# Shaping a nanobody against a Streptomyces DUF952 protein

An arginine on a loop of the target stood out at this site, with side chains from the nanobody's framework, CDR1 and CDR3 gathered around it. The target was a DUF952 domain-containing protein from Streptomyces. Every structure and outcome described here was computed, and none was measured.

Target sequence: MPEPTPTPDPSLTPTPDPTTPILHLTERVLWDEARARGVYEMSTRGRTLQEEGFVHCSTAAQLPATAATFYADLDDLVVLVIDPALLGVPVRYEAARPGGEEFPHVYGPIPVAAVVEARAWPQA

Starting nanobody: EVQLVESGGGLVQPGRSLTLSCAASAFTLSWAEMGWYRQAPGKQRELVAAIAGERTKYADSVKGRFTISRDNAKNSIYLQMNSLRPEDTALYYCAAKFVGDEPEYWGQGTQVTVSS

This is the structural model for those sequences.
Amino acid sequence: MPEPTPTPDPSLTPTPDPTTPILHLTERVLWDEARARGVYEMSTRGRTLQEEGFVHCSTAAQLPATAATFYADLDDLVVLVIDPALLGVPVRYEAARPGGEEFPHVYGPIPVAAVVEARAWPQA
Amino acid sequence: EVQLVESGGGLVQPGRSLTLSCAASAFTLSWAEMGWYRQAPGKQRELVAAIAGERTKYADSVKGRFTISRDNAKNSIYLQMNSLRPEDTALYYCAAKFVGDEPEYWGQGTQVTVSS
Repeated sequence: MPEPTPTPDPSLTPTPDPTTPILHLTERVLWDEARARGVYEMSTRGRTLQEEGFVHCSTAAQLPATAATFYADLDDLVVLVIDPALLGVPVRYEAARPGGEEFPHVYGPIPVAAVVEARAWPQA
Repeated sequence: EVQLVESGGGLVQPGRSLTLSCAASAFTLSWAEMGWYRQAPGKQRELVAAIAGERTKYADSVKGRFTISRDNAKNSIYLQMNSLRPEDTALYYCAAKFVGDEPEYWGQGTQVTVSS
């Protein structure tokens, strides 16, 4: 098993405000499978939690650009609204590059119980 | 600190193939829209191919002949160019565009010359 790339020290990054919801855009079929298993273990389209090391998430303001960039050719998408207080794993706000826009990353499986709403994207 | 380094250009005869590579550093490819652009002398830079996650897009002039691909383990993208024509002669650039209001990032370019 390859060793993971060292990550920045998470103890130096403040935890997000627990009242701020974290959103995750995914395919409905993946959400249906997660509900049957009790946990969600995917990340951005085409990658698993294991491959990426975390679940890529968004704030509400960030979600339209994420959808346009990575999901413009897919239908039947859902937004998972996640209560970070129910996660039980670290959440870090990180950028793809130094100095870039930060997105919430969930470092572990997302329990289905932490998903407080699942709604269609785009919203009707 | 974001760096994109193209390679694989050269002089080839019409009808032949080339593969361009772009090695990325200081960012994760899966978080960006990656693209190949080209600029011939006296012309504007134009999109050749782009990839974001599983989504690909191609300029009409290259559809069926060129293929973009991504290797996340090598943090690289590739452009397979088949059935090359003289009008494909250009400086080819790798580019990265991030979600949000971040600037676009560009490599130095690699020259492709298609001549008999």

Residues are numbered sequentially along each chain, without an antibody scheme. The arginine was target Arg97, and it lay against binder Val2, Phe27, Phe98 and Tyr105. Elsewhere, CDR1 reached target Glu52 and Phe54, while CDR2 met the target's Arg45 loop and the helix carrying Thr69.

## CDR2 between the target's Arg45 loop and helix

Mutating binder glycine 53 to asparagine gave a mutant that scored far above the starting design. Glycine had only grazed target Phe70, whereas asparagine rested against that ring and hydrogen-bonded to the backbone of target Arg45. Binder Val99 also gained contact with target Thr66, although binder Trp31 lost a hydrogen bond to target His56. A short polar side chain probably filled unused space while anchoring CDR2. This became the best design so far.

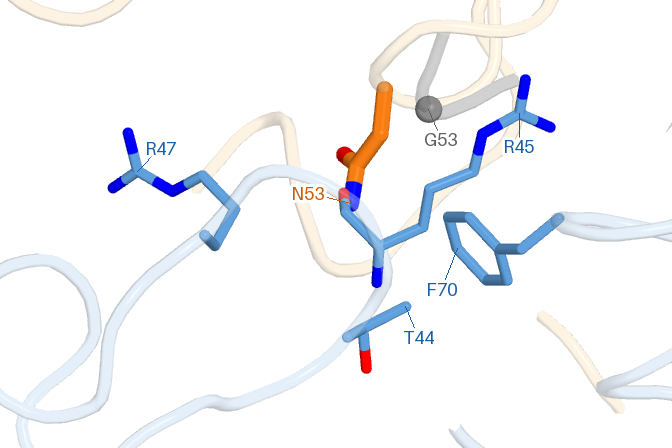
Glycine 53 to asparagine, with the old residue in gray, the new one in orange, and target Thr44, Arg45, Arg47 and Phe70 in blue. Dashes in these pictures mark polar contacts in a single prediction; the text goes by what most predictions agree on, which may be fewer bonds.

With binder arginine 55 changed to serine, the mutant scored below the best design so far. Arginine had hydrogen-bonded to the backbone of target Thr69 and leaned on Asp73. Serine only brushed target Arg45 and Asp73, apparently too short to reach the helix backbone, so arginine stayed.

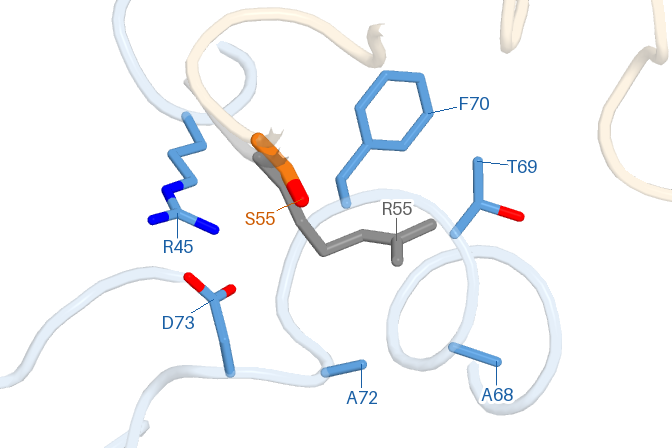
Arginine 55 to serine, near target Arg45, Thr69 and Asp73.

Changing binder glutamate 54 to tyrosine put the score far below the best design so far. Glutamate had lain against target Arg45 and Gly46, forming a salt bridge with the arginine, and tyrosine kept only the packing against Arg45. Binder Asn53 lost its backbone hydrogen bond, and binder Ala52 parted from target Thr69 and Phe70. Despite new contacts with target Arg47, Arg97 and Pro98, the bulky ring seemed to unsettle its CDR2 neighbours, and it was dropped.

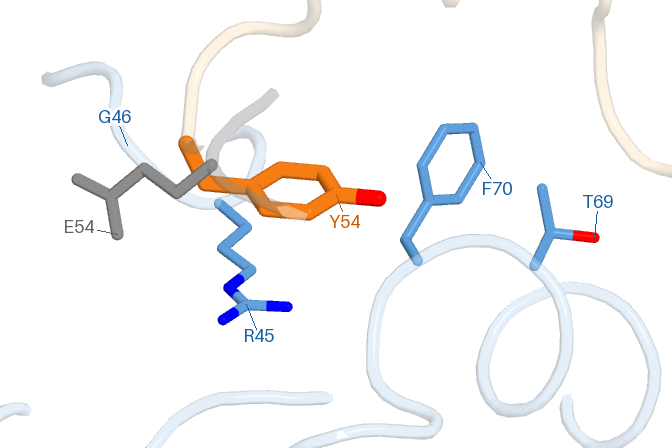
Glutamate 54 to tyrosine, beside target Arg45, Gly46, Thr69 and Phe70.

## Along the target helix

In CDR1, glutamate 33 to arginine scored far below the best design so far and was discarded. Glutamate had made only glancing contact with target Thr69, and the mutant could not be placed reliably on the target. A longer side chain of opposite charge may have disturbed the surrounding loops, but the contacts did not explain the result.

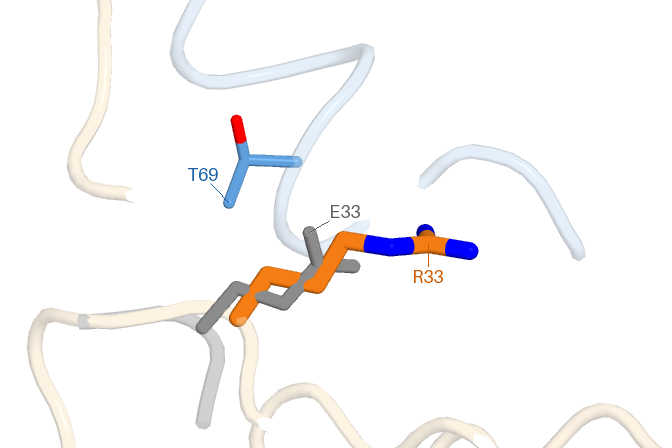
Glutamate 33 to arginine, near target Thr69.

The next mutant combined alanine 52 to valine in CDR2 with glycine 100 to arginine in CDR3, and it scored far below the best design so far. Alanine had sat against target Thr69 and Phe70, while glycine had skimmed target Ala65 and Glu101. No dependable bound arrangement emerged for the mutant. Both mutations added bulk, so either might have caused crowding, and neither was kept.

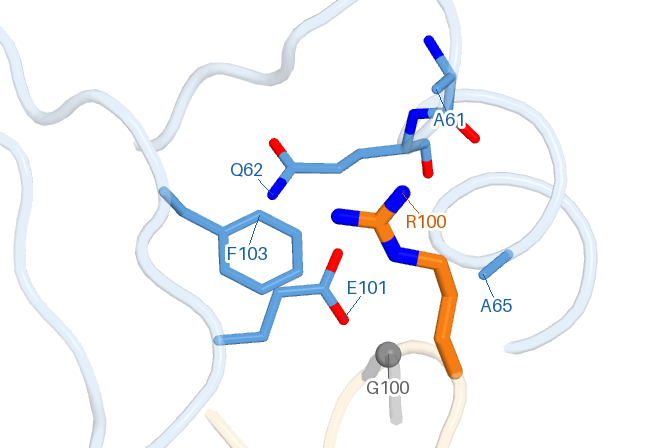
Glycine 100 to arginine, with the mutant laid onto the earlier design's pose near target Ala65, Glu101 and Phe103.

## CDR1 near target Glu52 and Ala96

Binder serine 30 to isoleucine scored below the best design so far. Serine had touched target Arg47 and hydrogen-bonded to Glu52, whereas isoleucine, which has no hydroxyl, hardly engaged either. Binder Trp31 also lost contact with target His105, as did binder Val99 with target Thr66. This charged patch appeared to suit a small hydrogen-bond donor, and serine remained.

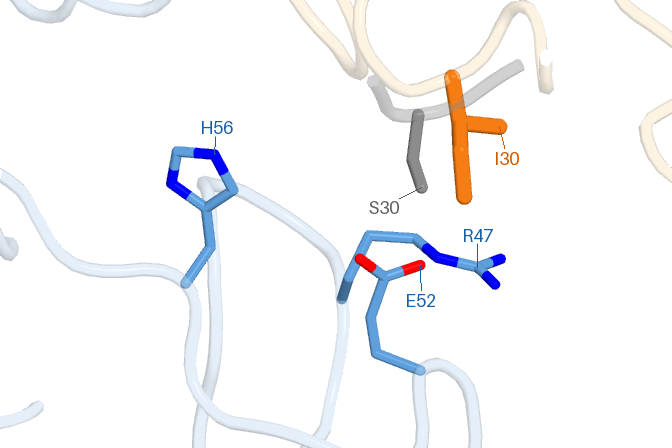
Serine 30 to isoleucine, beside target Arg47, Glu52 and His56.

Next door, mutating tryptophan 31 to glutamine lifted the score above the best design so far. The indole had spread across target Phe54, His56, Ala95, Ala96 and His105, and glutamine retained only Ala96. The contacts alone did not explain the gain, though a flexible polar side chain may have been easier to accommodate than a large rigid ring. Gln31 was carried forward with Asn53.

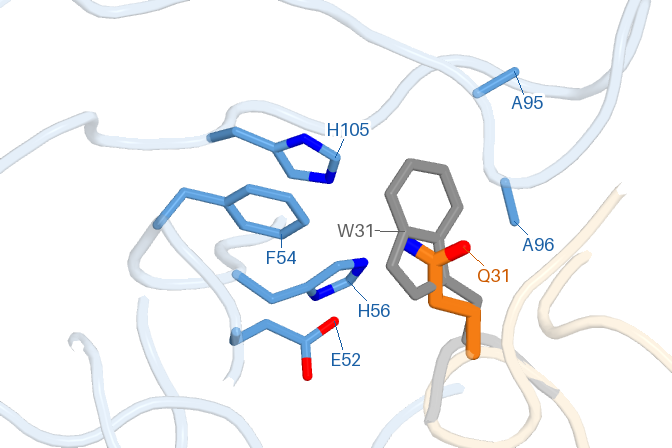
Tryptophan 31 to glutamine, among target Phe54, His56, Ala95, Ala96 and His105.

## CDR2 and the target backbone

When binder asparagine 53 was changed to valine, the mutant scored far below the best design so far. Valine fitted against target Arg45, Arg47 and Phe70, but its side chain could not reproduce asparagine's hydrogen bond to the Arg45 backbone. Taken with the earlier glycine, this suggested that the position needed a polar group as well as volume. Asparagine was retained.

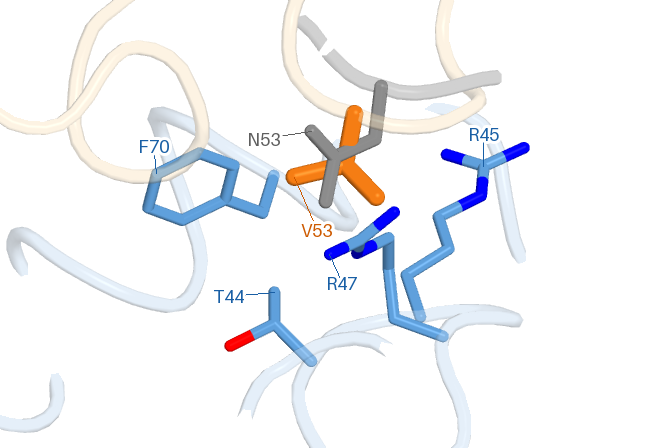
Asparagine 53 to valine, with target Thr44, Arg45, Arg47 and Phe70.

Binder arginine 55 to tryptophan scored far below the best design so far. By this stage arginine hydrogen-bonded to the backbone of both target Ala68 and Thr69 while touching Asp73. Tryptophan merely rested on Thr69. Since neither serine nor tryptophan could stand in, the likely requirement was a long, flexible side chain tipped with hydrogen-bond donors, and arginine again stayed.

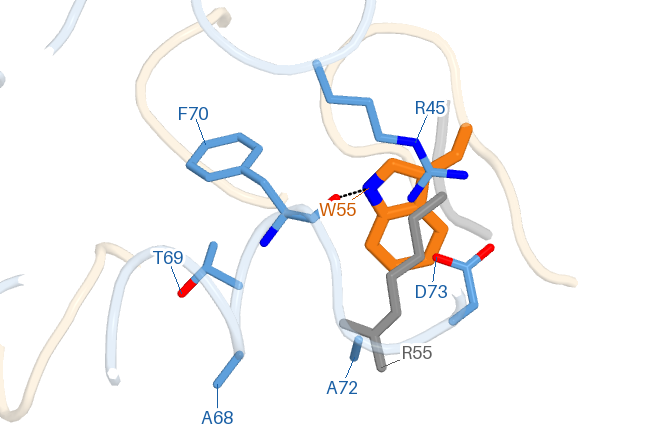
Arginine 55 to tryptophan, near target Ala68, Thr69 and Asp73.

## CDR3 beside the target's Arg97 loop

Lengthening binder aspartate 101 to glutamate left the score about level with the best design so far. Aspartate had only brushed the target's own Glu101. The longer side chain formed a salt bridge with target Arg97 but sat close to the negative charge of target Glu101. Meanwhile, binder Glu102 gave up that same attraction and repulsion, along with a hydrogen bond to the target Glu101 backbone. One acid seemed simply to replace another, and the mutant was set aside.

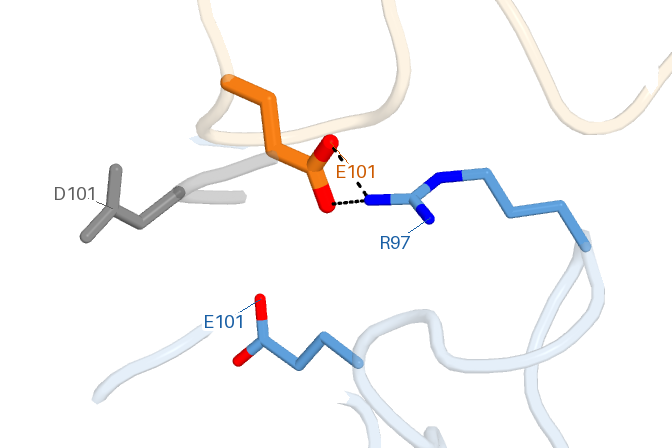
Binder aspartate 101 to glutamate, with target Arg97 and Glu101.

Pairing aspartate 101 to glutamate with glutamate 104 to leucine, both in CDR3, produced a score above the best design so far. Binder Glu101 again took over the salt bridge to target Arg97 from binder Glu102, this time without closely approaching target Glu101. Position 104 had no lasting contact with the target before or after.

Because the mutation at 101 had been neutral alone, the gain pointed to Leu104, either by itself or in combination. Removing a charge from this acidic loop may have eased repulsion within it. Both mutations were carried forward.

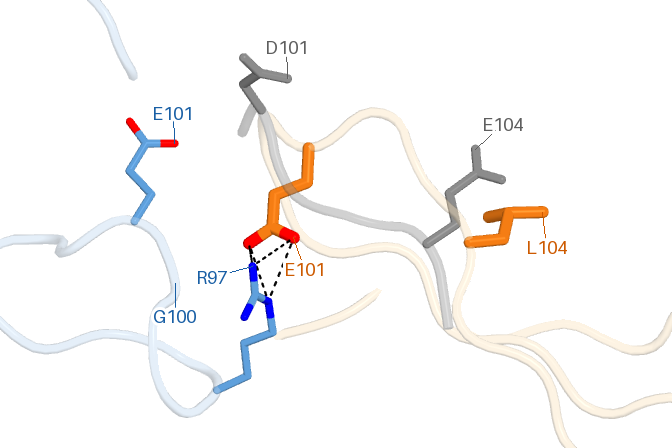
Binder aspartate 101 to glutamate and glutamate 104 to leucine, with target Arg97, Gly100 and Glu101.

## CDR1 and CDR2 against the target's loops

In CDR1, alanine 26 to glycine together with threonine 28 to asparagine scored about the same as the best design so far. Glycine gave up alanine's contact with target Pro98, and position 28 traded a faint touch on target Ala96 for one on Glu52. Binder Ser30 lost contact with target Arg47, while binder Glu101 gained a hydrogen bond to the backbone of target Glu101. These small shifts may have cancelled, and neither mutation was adopted.

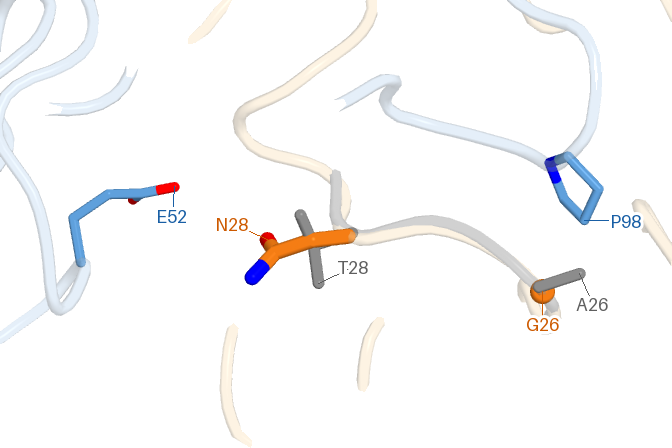
Alanine 26 to glycine and threonine 28 to asparagine, with target Glu52 and Pro98.

Binder glutamate 54 to valine scored on a par with the best design so far. In this background glutamate lay against target Arg45 and Gly46 without its earlier salt bridge. Valine preserved that packing, and binder Arg55 gained a salt bridge with target Asp73. The charge at 54 therefore looked dispensable, suggesting that tyrosine's problem had been its size or shape. Glutamate was left in place.

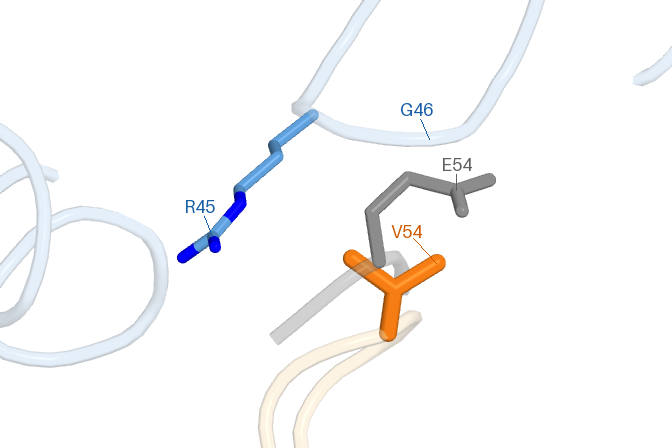
Glutamate 54 to valine, against target Arg45 and Gly46.

## Around target Phe70 and Arg97

A CDR3 mutant carrying phenylalanine 98 to aspartate and valine 99 to glutamine scored far below the best design so far. Aspartate replaced the ring's packing against target Ala96 and Arg97 with a salt bridge to Arg97, and binder Glu101 lost its own. Glutamine kept valine's contacts with target Ala65, Thr66, Thr69, Phe70 and Phe103, adding hydrogen bonds to Thr66.

Elsewhere, binder Thr28 gained hydrogen bonds to target Ala96, while binder Arg55 lost its bond to target Ala68. Burying polar groups strips them of water, and the new bonds may not have repaid that cost. The two mutations' effects could not be separated, and both were dropped.

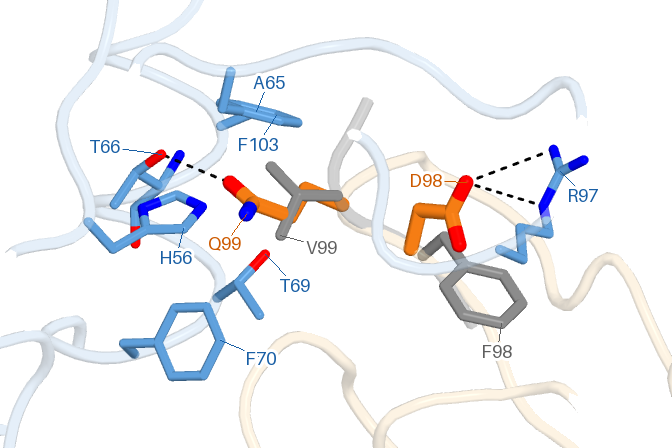
Phenylalanine 98 to aspartate and valine 99 to glutamine, among target Thr66, Phe70, Arg97 and Phe103.

Changing binder serine 30 to tyrosine and asparagine 53 to histidine sent the score far below the best design so far. Tyrosine touched target Glu52 without serine's hydrogen bond or its contact with Arg47. Histidine met target Thr44, Arg45 and Phe70 but lacked asparagine's backbone bond. Binder Glu54 also lost contact with target Gly46, and binder Arg55 its bond to target Ala68. Either ring may have been too large for the polar geometry, and neither was kept.

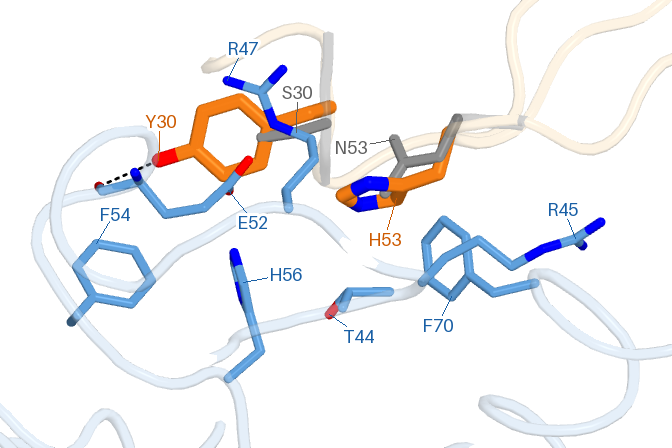
Serine 30 to tyrosine and asparagine 53 to histidine, near target Thr44, Arg45, Glu52 and Phe70.

On its own, binder phenylalanine 98 to arginine scored far below the best design so far. Phenylalanine had lain against target Ala96 and Arg97, whereas the mutant's placement was too uncertain to assign contacts. Repulsion between the two arginines was plausible. However, the mutant containing aspartate here had also fared poorly, so loss of the ring offered a possible common cause. Phenylalanine stayed.

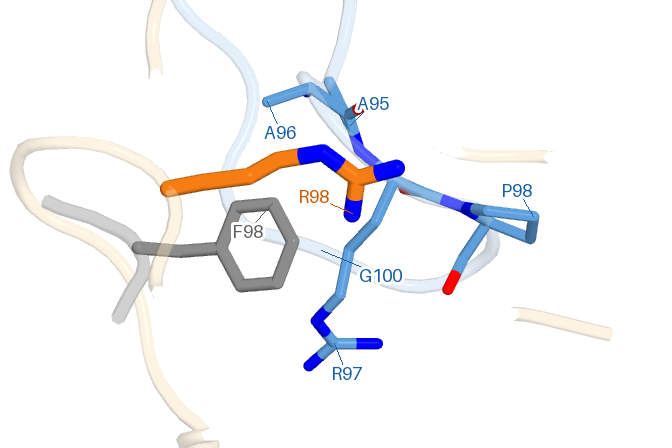
Phenylalanine 98 to arginine, with the mutant laid onto the earlier design's pose near target Ala96, Arg97 and Pro98.

## CDR1 beside target Pro98 and Ala96

Binder alanine 26 to arginine scored roughly even with the best design so far and was not adopted. Alanine's packing against target Pro98 gave way to slight contact with Ala96, Arg97 and Pro98. As with the mutant containing glycine here, the result suggested that this packing contributed little.

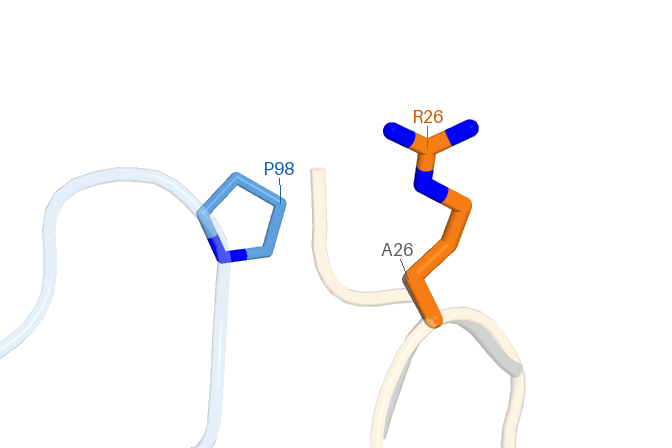
Alanine 26 to arginine, beside target Pro98.

Mutating binder glutamine 31 to isoleucine gave a score far below the best design so far. Both side chains rested on target Ala96, so the contacts left the drop unexplained. Unlike glutamine and tryptophan, isoleucine branches close to the backbone and has no side-chain hydrogen-bond donor, and either difference might have mattered. Glutamine was retained.

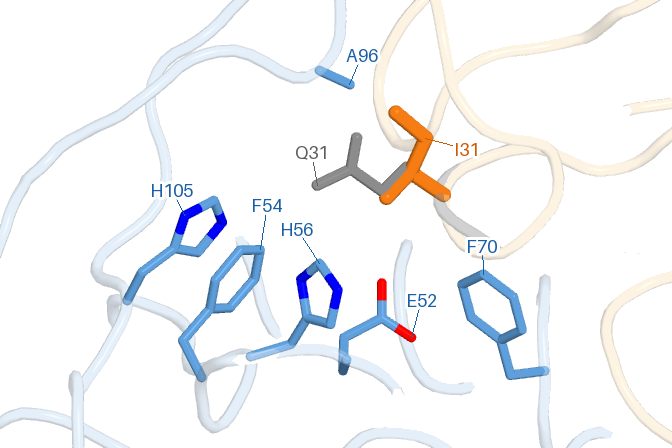
Glutamine 31 to isoleucine, among target Glu52, Phe54, His56 and Ala96.

## The whole interface

The best design overall carried glycine 53 to asparagine, tryptophan 31 to glutamine, aspartate 101 to glutamate and glutamate 104 to leucine. It scored far above the starting design, and its interface was predicted with confidence.

Final nanobody: EVQLVESGGGLVQPGRSLTLSCAASAFTLSQAEMGWYRQAPGKQRELVAAIANERTKYADSVKGRFTISRDNAKNSIYLQMNSLRPEDTALYYCAAKFVGEEPLYWGQGTQVTVSS

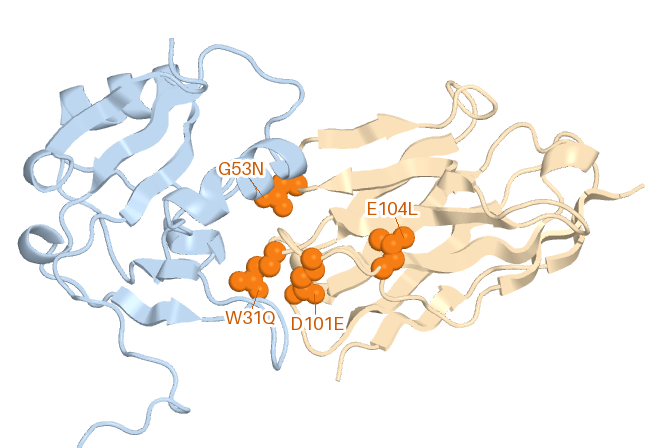
The final complex, with the target in pale blue, the binder in pale orange, and side chains that differ from the start as orange spheres.

In CDR2, the predictions favored side chains that hydrogen-bonded to the target's backbone: Asn53 at the Arg45 loop and Arg55 at the helix. In CDR1, they favored the small hydroxyl of Ser30 facing target Glu52 and a flexible, polar Gln31 beside target Ala96. In CDR3, the preferred arrangement placed aromatic Phe98 and an acidic side chain at target Arg97, with Val99 against the helix and leucine at 104 accompanying binder Glu101.

Binder position 26 tolerated varied side chains, and 54 accepted glutamate or valine. The predictions disfavored tyrosine at 54, branched hydrophobic residues at 30, 31 or 53, serine or tryptophan at 55, and arginine at 33 or 98. They also weighed against enlarging 52 and 100 together, placing rings at both 30 and 53, or making both 98 and 99 polar.